Interviewer: The target is a GAF domain-containing protein from Nevskiaceae: MLRGLQSAIAWTSSASEPAQQVLRNTLRSACDVIGADAGFTLQTREDAVFEVACANRLGPTQLLDAVLGRAASALHRALVFGELGLADPAGSALTPDAEAAPAVVALPLDLGQRERGVLCLLRDDGPRGLSELDLEILGALADQAALALRASNQECALSKLAASLNAIGPQPA

The starting minibinder is: SKKEAFLDLFDRLNPKQFKFYIKIALIAQFNGLNKEEIIEEIDKSAEEEGDMDPEFVEEFKRIIAL

This is the structural model for those sequences.
């Protein structure tokens, strides 16, 4: 199927290469903080559809399965309500003060009022709970990711503006 | 605007509609779908679900078409 072939090829992200490098480093660091196996970021696109901005140790099929499965409740909380999303290994929502060890951590990204984003971490069962220090470090990493995406989106907007001004200018003087 | 219409819908998604929306968004990215193909995928996926609110489905398609 065409979808199978497209999934074997790396998907296109609108994030700039410098932003993608920051996101890769940030995802790796976030995974190390809590012992997560994989992670990814989502952001809104200009066409009002979400995209995967970056992924760590996940292909498209695995990412779709996680998003539609065990990560769904945490992602919903982060993307729709702008709140920390936590889920157990079965995908059941956890409160932030629960003693249970989350298998999914979805951190909302502050990309500006009209933009939605999330940094999502996936870890297998058996890990320890999250301390307040873990959450503070993850919050700082999420802020770093958000800054990289905001800079990338601003650079893209400026490039589009510059192109528009050139298109309306007189022909070569 | 398209973004404002999207955000108005997005903020009202229940968990089932959220999963449907994100599924469509990622399939579109991974396969490079255009507007018509996204609308076809919405209809196909809504029929497979069988109980998706038709008002939600039509609003989603309307926003994609903008």
């Amino acid at each position: 199927m065409l979808r199978g072939l497209q999934s074997a090829i790396a998907w296109t992200s609108s994030a700039s290469e410098p932003a993608q490098q920051v996101l890769r480093n940030t995802l790796r660091s976030a995974c190390d903080v809590i012992g997560a196996d994989a992670g990814f970021t989502l952001q809104t696109r200009e066409d009002a559809v979400f995209e995967v901005a970056c992924a760590n140790r996940l292909g498209p099929t695995q990412l779709l399965d996680a998003v539609l499965g065990r990560a769904a409740s945490a992602l919903h909380r982060a993307l729709v309500f702008g709140e920390l999303g936590l889920a157990d290994p079965a995908g059941s929502a956890l409160t932030p003060d629960a003693e249970a060890a989350p298998a999914v951590v979805a951190l909302p990204l502050d990309l500006g009022q009209r933009e939605r984003g999330v940094l999502c971490l996936l870890r297998d069962d058996g890990p320890r709970g999250l301390s307040e220090l873990d959450l503070e470090i993850l919050g700082a990493l999420a802020d770093q990711a958000a800054l990289a995406l905001r800079a990338s989106n601003q650079e893209c907007a400026l490039s589009k503006l510059a192109a528009s001004l050139n298109a309306i200018g007189p022909q070569p003087a | 605007s398209k973004k404002e219409a999207f955000l108005d819908l997005f903020d009202r998604l229940n968990p089932k509609q959220f999963k449907f929306y994100i599924k469509i968004a990622l399939i579109a990215q991974f396969n490079g779908l255009n507007k018509e193909e996204i609308i076809e995928e919405i209809d196909k996926s809504a029929e497979e679900e069988g109980d998706m609110d038709p008002e939600f489905v039509e609003e989603f398609k309307r926003i994609i078409a903008l």

Designer: All structures and binding outcomes here are computed predictions rather than measurements.

Interviewer: Is the F10L/F18L variant a gain or a loss for binding?

Designer: A predicted gain, and it becomes the reference. Binder Leu10 keeps target Phe50 and Arg116 but gives up Leu79 and Val80. Binder Leu18 keeps target His76 and Leu79, trading Leu75 and Val80 for Phe50. Smaller hydrophobic side chains may fit better here, though neither replacement is isolated.

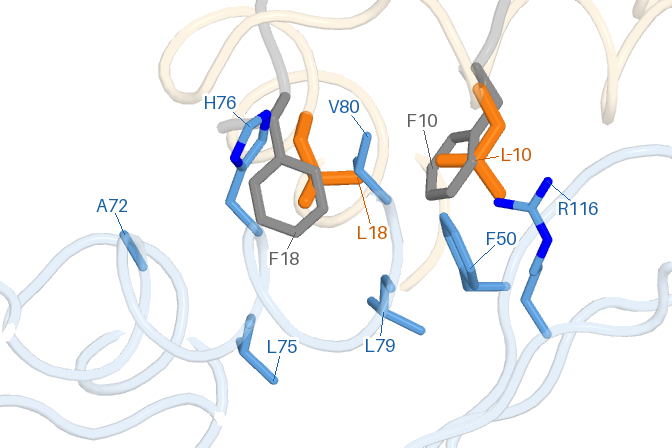
F10L/F18L, with old side chains gray, new ones orange, and target residues including Phe50, His76 and Leu79 blue. Throughout, dashed lines are the polar contacts of just the one model drawn; the text goes by what most predictions agree on, which may be fewer bonds.

Interviewer: Does F6Y/L7E/L10F compromise binding relative to the reference?

Designer: Yes, severely, in the prediction. Binder Tyr6 loses target Val49 and Phe50, although Glu7 stays against target Arg114 and Phe10 regains target Leu79. Binder Asp8 also loses its salt bridge to Arg114, so the first helix may sit less well.

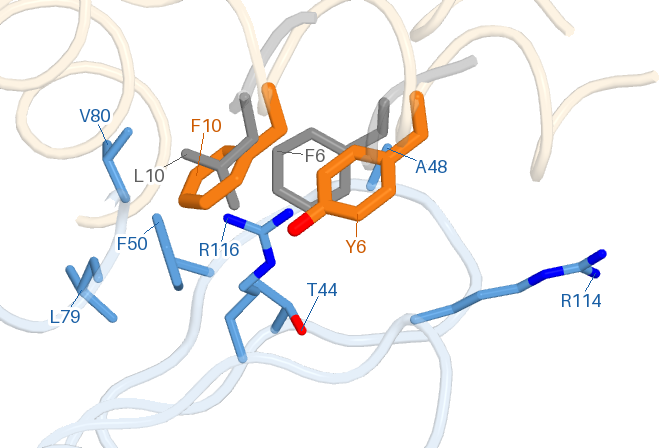
F6Y/L10F beside target Ala48, Phe50 and Leu79.

Interviewer: Does Q29F push affinity up or down?

Designer: Predicted affinity goes far down. Binder Gln29 hydrogen-bonds to the backbone of target Thr12 and Val52. Phenylalanine covers the same patch, but its ring cannot make those bonds, which probably explains the loss.

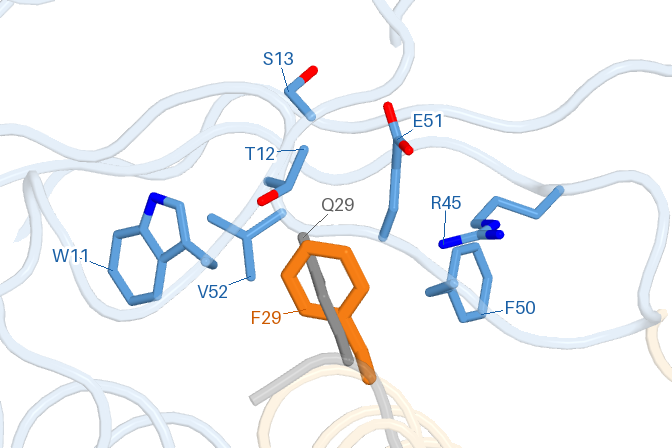
Q29F beside target Trp11, Thr12 and Val52.

Interviewer: Is F6I/I27V deleterious to binding?

Designer: Yes, it is predicted to be. Binder Phe6 rests against target Thr44, Ala48, Val49 and Phe50, whereas isoleucine only grazes Glu46 and Ala48. Binder position 27 has no lasting target contact either way, making the missing ring the likelier cause.

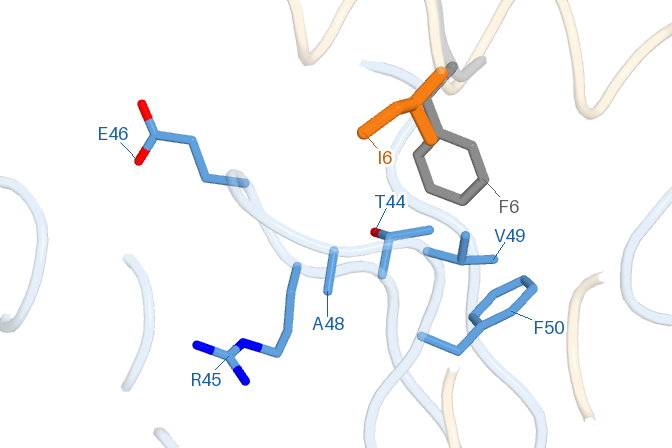
F6I beside target Thr44, Ala48 and Phe50.

Interviewer: Say D11A/A25L/F30V goes into the binder. Gain, loss, or no real change?

Designer: A large computed loss. Binder Ala11 cannot keep the salt bridge to target Arg116. Leu25, despite its size, only brushes target Val49 and Phe50, where alanine nestles. Val30 keeps target Trp11 but exchanges Val52 and Pro60 for Leu5. Any of these could contribute.

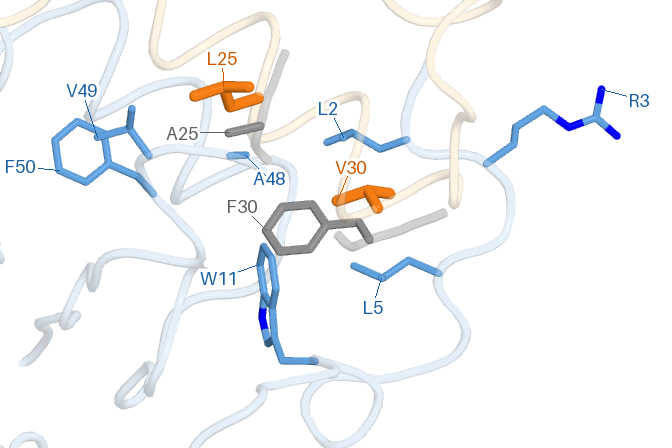
A25L/F30V beside target Leu5, Trp11, Val49 and Phe50.

Interviewer: In your view, is F6L/I22L/E55D a gain or a loss?

Designer: Seemingly neither; a predicted wash. Binder Leu6 retains only target Ala48, Leu22 swaps target Leu42 for Leu79, and position 55 stays off the interface. A cost at 6 and a benefit at 22 might cancel.

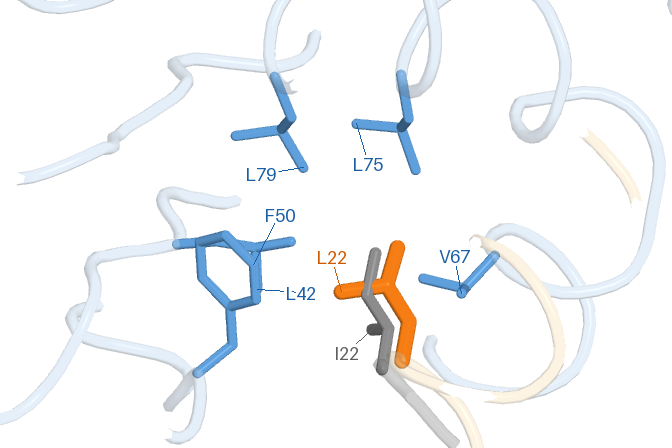
I22L beside target Leu42, Val67 and Leu79.

Interviewer: Does E4D/L10P/Q29H compromise binding?

Designer: Yes, predicted binding suffers greatly. The binder cannot be placed reliably, so its new contacts are unknown. Proline may disrupt the helix that holds binder Leu10 against target Phe50 and Arg116, and histidine may not reproduce the bonds of binder Gln29. Binder Glu4 has only a glancing contact to lose.

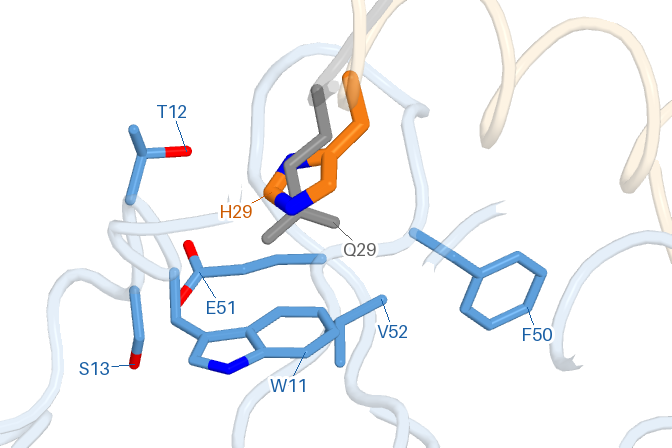
Q29H with target Trp11, Thr12 and Val52.

Interviewer: Which way does L10F/I27S/E48P move affinity?

Designer: Sharply down, as modelled. Binder Phe10 adds target Thr44 and Leu79, but binder Phe6 loses target Phe50 and Leu26 loses target Val67. Binder positions 27 and 48 make no steady target contact, so serine and proline may act by destabilizing their helices.

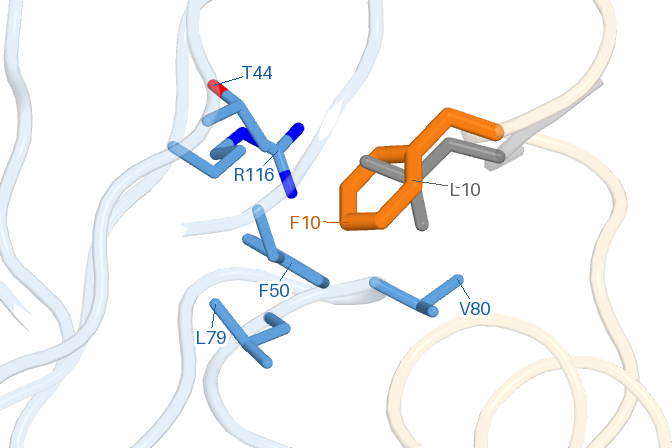
L10F beside target Thr44, Phe50 and Leu79.

Interviewer: Is F6K/D8K/L18A deleterious?

Designer: Yes, expected binding weakens. Binder Lys6 gains a salt bridge to target Glu115 and a hydrogen bond to the Arg45 backbone, but sheds most of the ring's packing. Lys8 forfeits the bridge to target Arg114, and Ala18 reaches only target His76. The new polar contacts apparently cannot compensate.

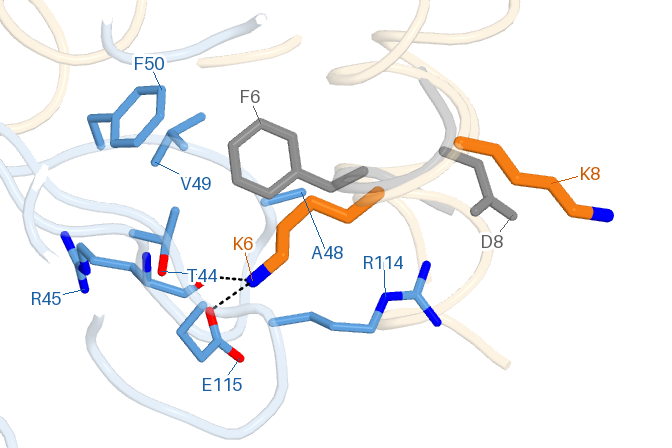
F6K/D8K beside target Arg45, Arg114 and Glu115.

Interviewer: Suppose the binder carries N14D/I22L/L66Q. Gain, loss, or no change?

Designer: A predicted gain, and all three replacements enter the reference. Binder Leu22 keeps target Phe50 and Val67 while reaching Leu79 instead of Leu42. Binder position 14 still just skims target His76, and 66 stays clear. Leucine's shape plausibly suits this hydrophobic patch, but the credit may be shared.

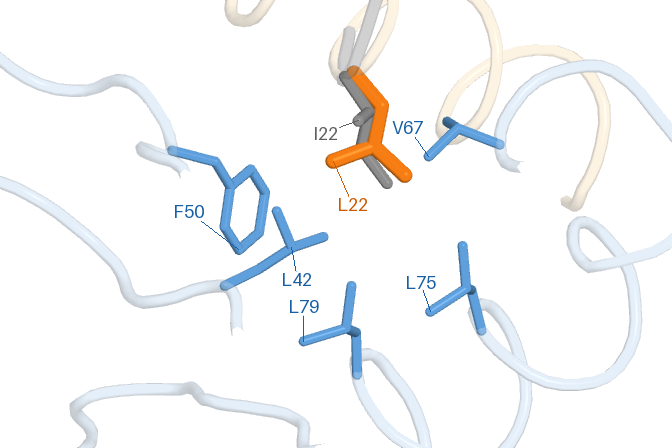
I22L beside target Phe50, Val67 and Leu79.

Interviewer: Would you call K19L a gain or a loss?

Designer: A large predicted loss. Leucine still lies against target Leu68 and Ala72, but lacks the hydrogen bond from binder Lys19 to the Leu68 backbone. Binder Leu18 also loses target Leu79. The lysine's amino group seems to provide an anchor that packing cannot replace.

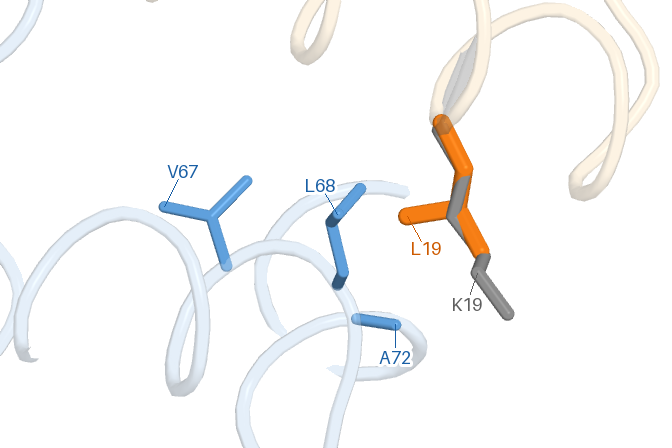
K19L beside target Leu68 and Ala72.

Interviewer: Does I64A compromise binding against the reference?

Designer: Yes, in the model it does. Binder Ile64 lightly touches target Asp47, Ala48 and Val49, and alanine falls short of them. Such faint contacts explain little; isoleucine may also support the binder's fold.

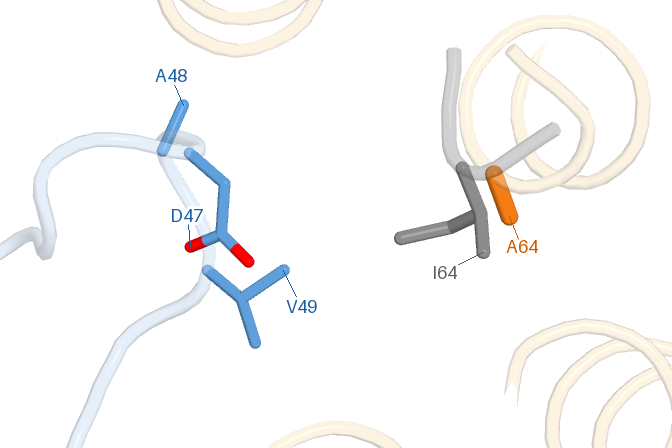
I64A with target Asp47, Ala48 and Val49.

Interviewer: Does F6L/L22I send affinity up or down?

Designer: Down, by prediction. Binder Leu6 gives up the ring's broad packing for a slight touch on target Val49, and Ile22 loses target Leu79. This fits the earlier suggestion that Leu22 offsets a cost of Leu6.

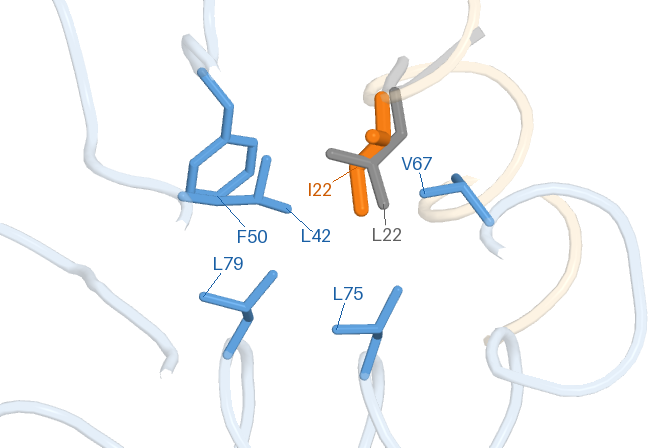
L22I beside target Phe50, Val67 and Leu79.

Interviewer: Is D11E/L18S/Q29F harmful to binding?

Designer: Yes, the computed harm is large. Binder Glu11 preserves the bridges to target Arg114 and Arg116, while Ser18 hydrogen-bonds to target His76 but loses Leu79. Phe29 again lacks glutamine's bonds to the target backbone and, given its effect alone, may be enough to explain this.

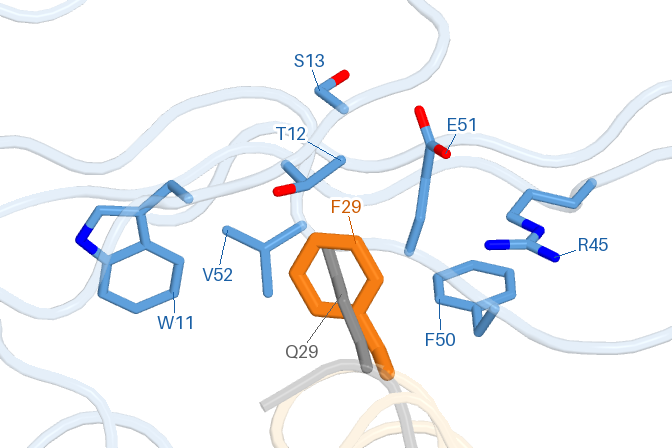
Q29F beside target Thr12, Glu51 and Val52.

Interviewer: Say the variant is F6M/P15Q/F30D. Gain, loss, or no real change?

Designer: No real change is predicted. Binder Met6 keeps only target Ala48, and Asp30 only target Pro60. Meanwhile Gln15 adds target Ala72 and Ser73 to proline's contact with His76. That may offset losing two rings, though the contacts don't settle it.

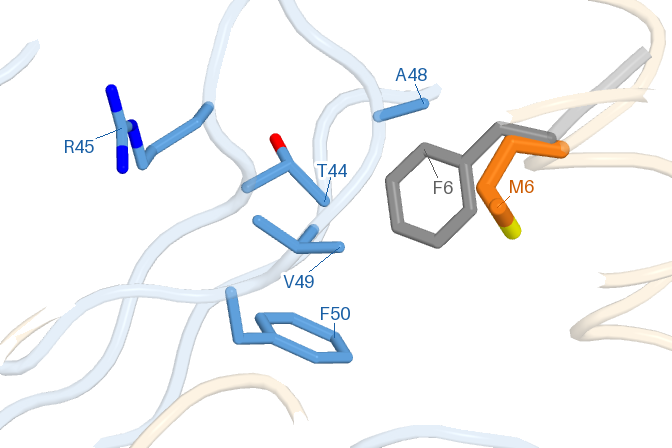
F6M beside target Thr44, Ala48 and Phe50.

Interviewer: Do you see L18Y/A25G as a gain or a loss?

Designer: A heavy modelled loss. Binder Tyr18 adds target Val80, but target His76 loses its hydrogen bond to the binder's Leu13 backbone and its contact with Pro15. Binder Gly25 hardly reaches target Phe50. Crowding by tyrosine and a helix loosened by glycine are both plausible.

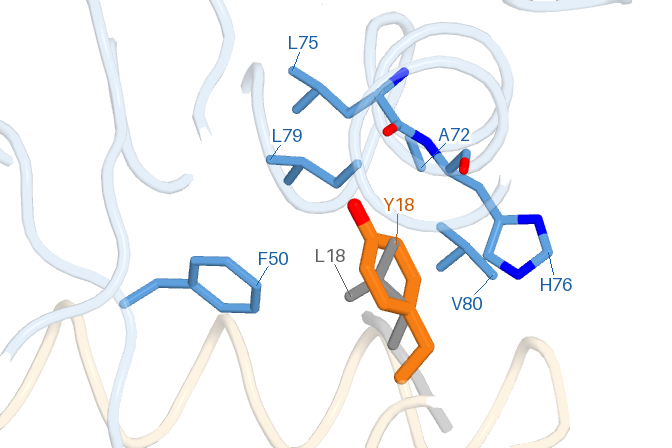
L18Y beside target His76, Leu79 and Val80.

Interviewer: Does Y21F/L26F compromise binding?

Designer: Yes, predicted binding drops steeply. Binder Phe21 still meets target Phe50, but without the hydroxyl it cannot bond to the backbone of target Ala48. Binder Phe26 adds target Leu42 and Val52. The missing bond, the extra bulk or both may be responsible.

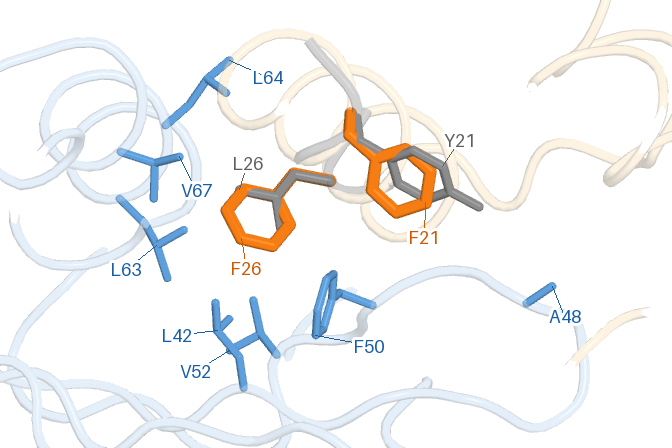
Y21F/L26F beside target Leu42, Ala48, Phe50 and Val52.

Interviewer: In your opinion, does A25S push affinity up or down?

Designer: Up, in the prediction, so it joins the reference. Binder Ala25 simply rests on target Phe50. Serine keeps that contact, adds Val49 and hydrogen-bonds to the Phe50 backbone. It appears small enough to fit against this strand while offering it a polar partner.

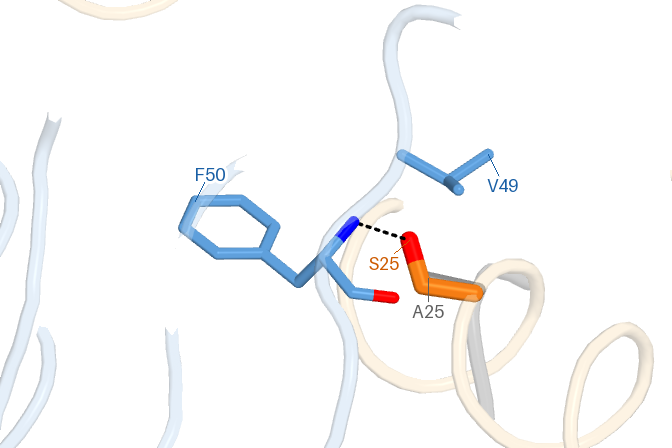
A25S beside target Val49 and Phe50.

Interviewer: Which design is best overall?

Designer: The one carrying F10L/N14D/F18L/I22L/A25S/L66Q, predicted to bind far better than the start, with a confidently modelled interface: SKKEAFLDLLDRLDPKQLKFYLKISLIAQFNGLNKEEIIEEIDKSAEEEGDMDPEFVEEFKRIIAQ

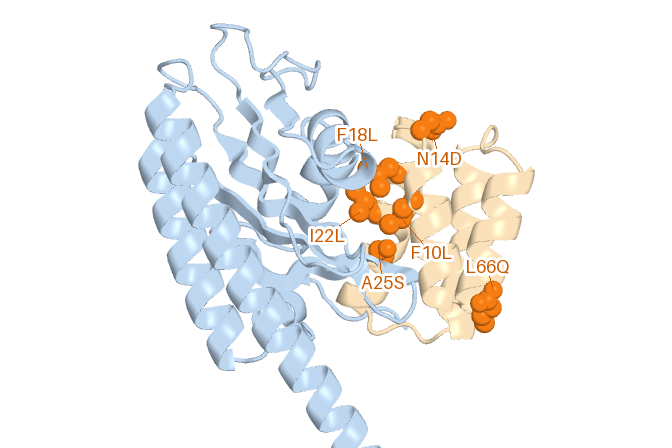
The final complex, with the target pale blue, the binder pale orange, and side chains that differ from the start as orange spheres.

Interviewer: What does this target want from a binder?

Designer: The predictions favor medium-sized hydrophobic side chains around target Phe50 and Leu79, namely leucines at binder positions 10, 18 and 22. Phenylalanine packs most broadly at binder position 6, although it and Phe30 can be replaced in some combinations. Acidic residues at 8 and 11 complement target Arg114 and Arg116.

The clearest evidence, from single replacements, favors side chains that hydrogen-bond to the target's backbone: binder Lys19 to Leu68, Ser25 to Phe50 and Gln29 to Val52. Binder Tyr21 may serve likewise at target Ala48, and binder Ile64 is worth keeping.

The predictions argue against trading those polar anchors for purely hydrophobic side chains. Less certainly, since the replacements come in groups, they disfavor new prolines within helices, aromatic rings at 10, 18 or 26, very small residues at 18, and leucine or glycine at 25.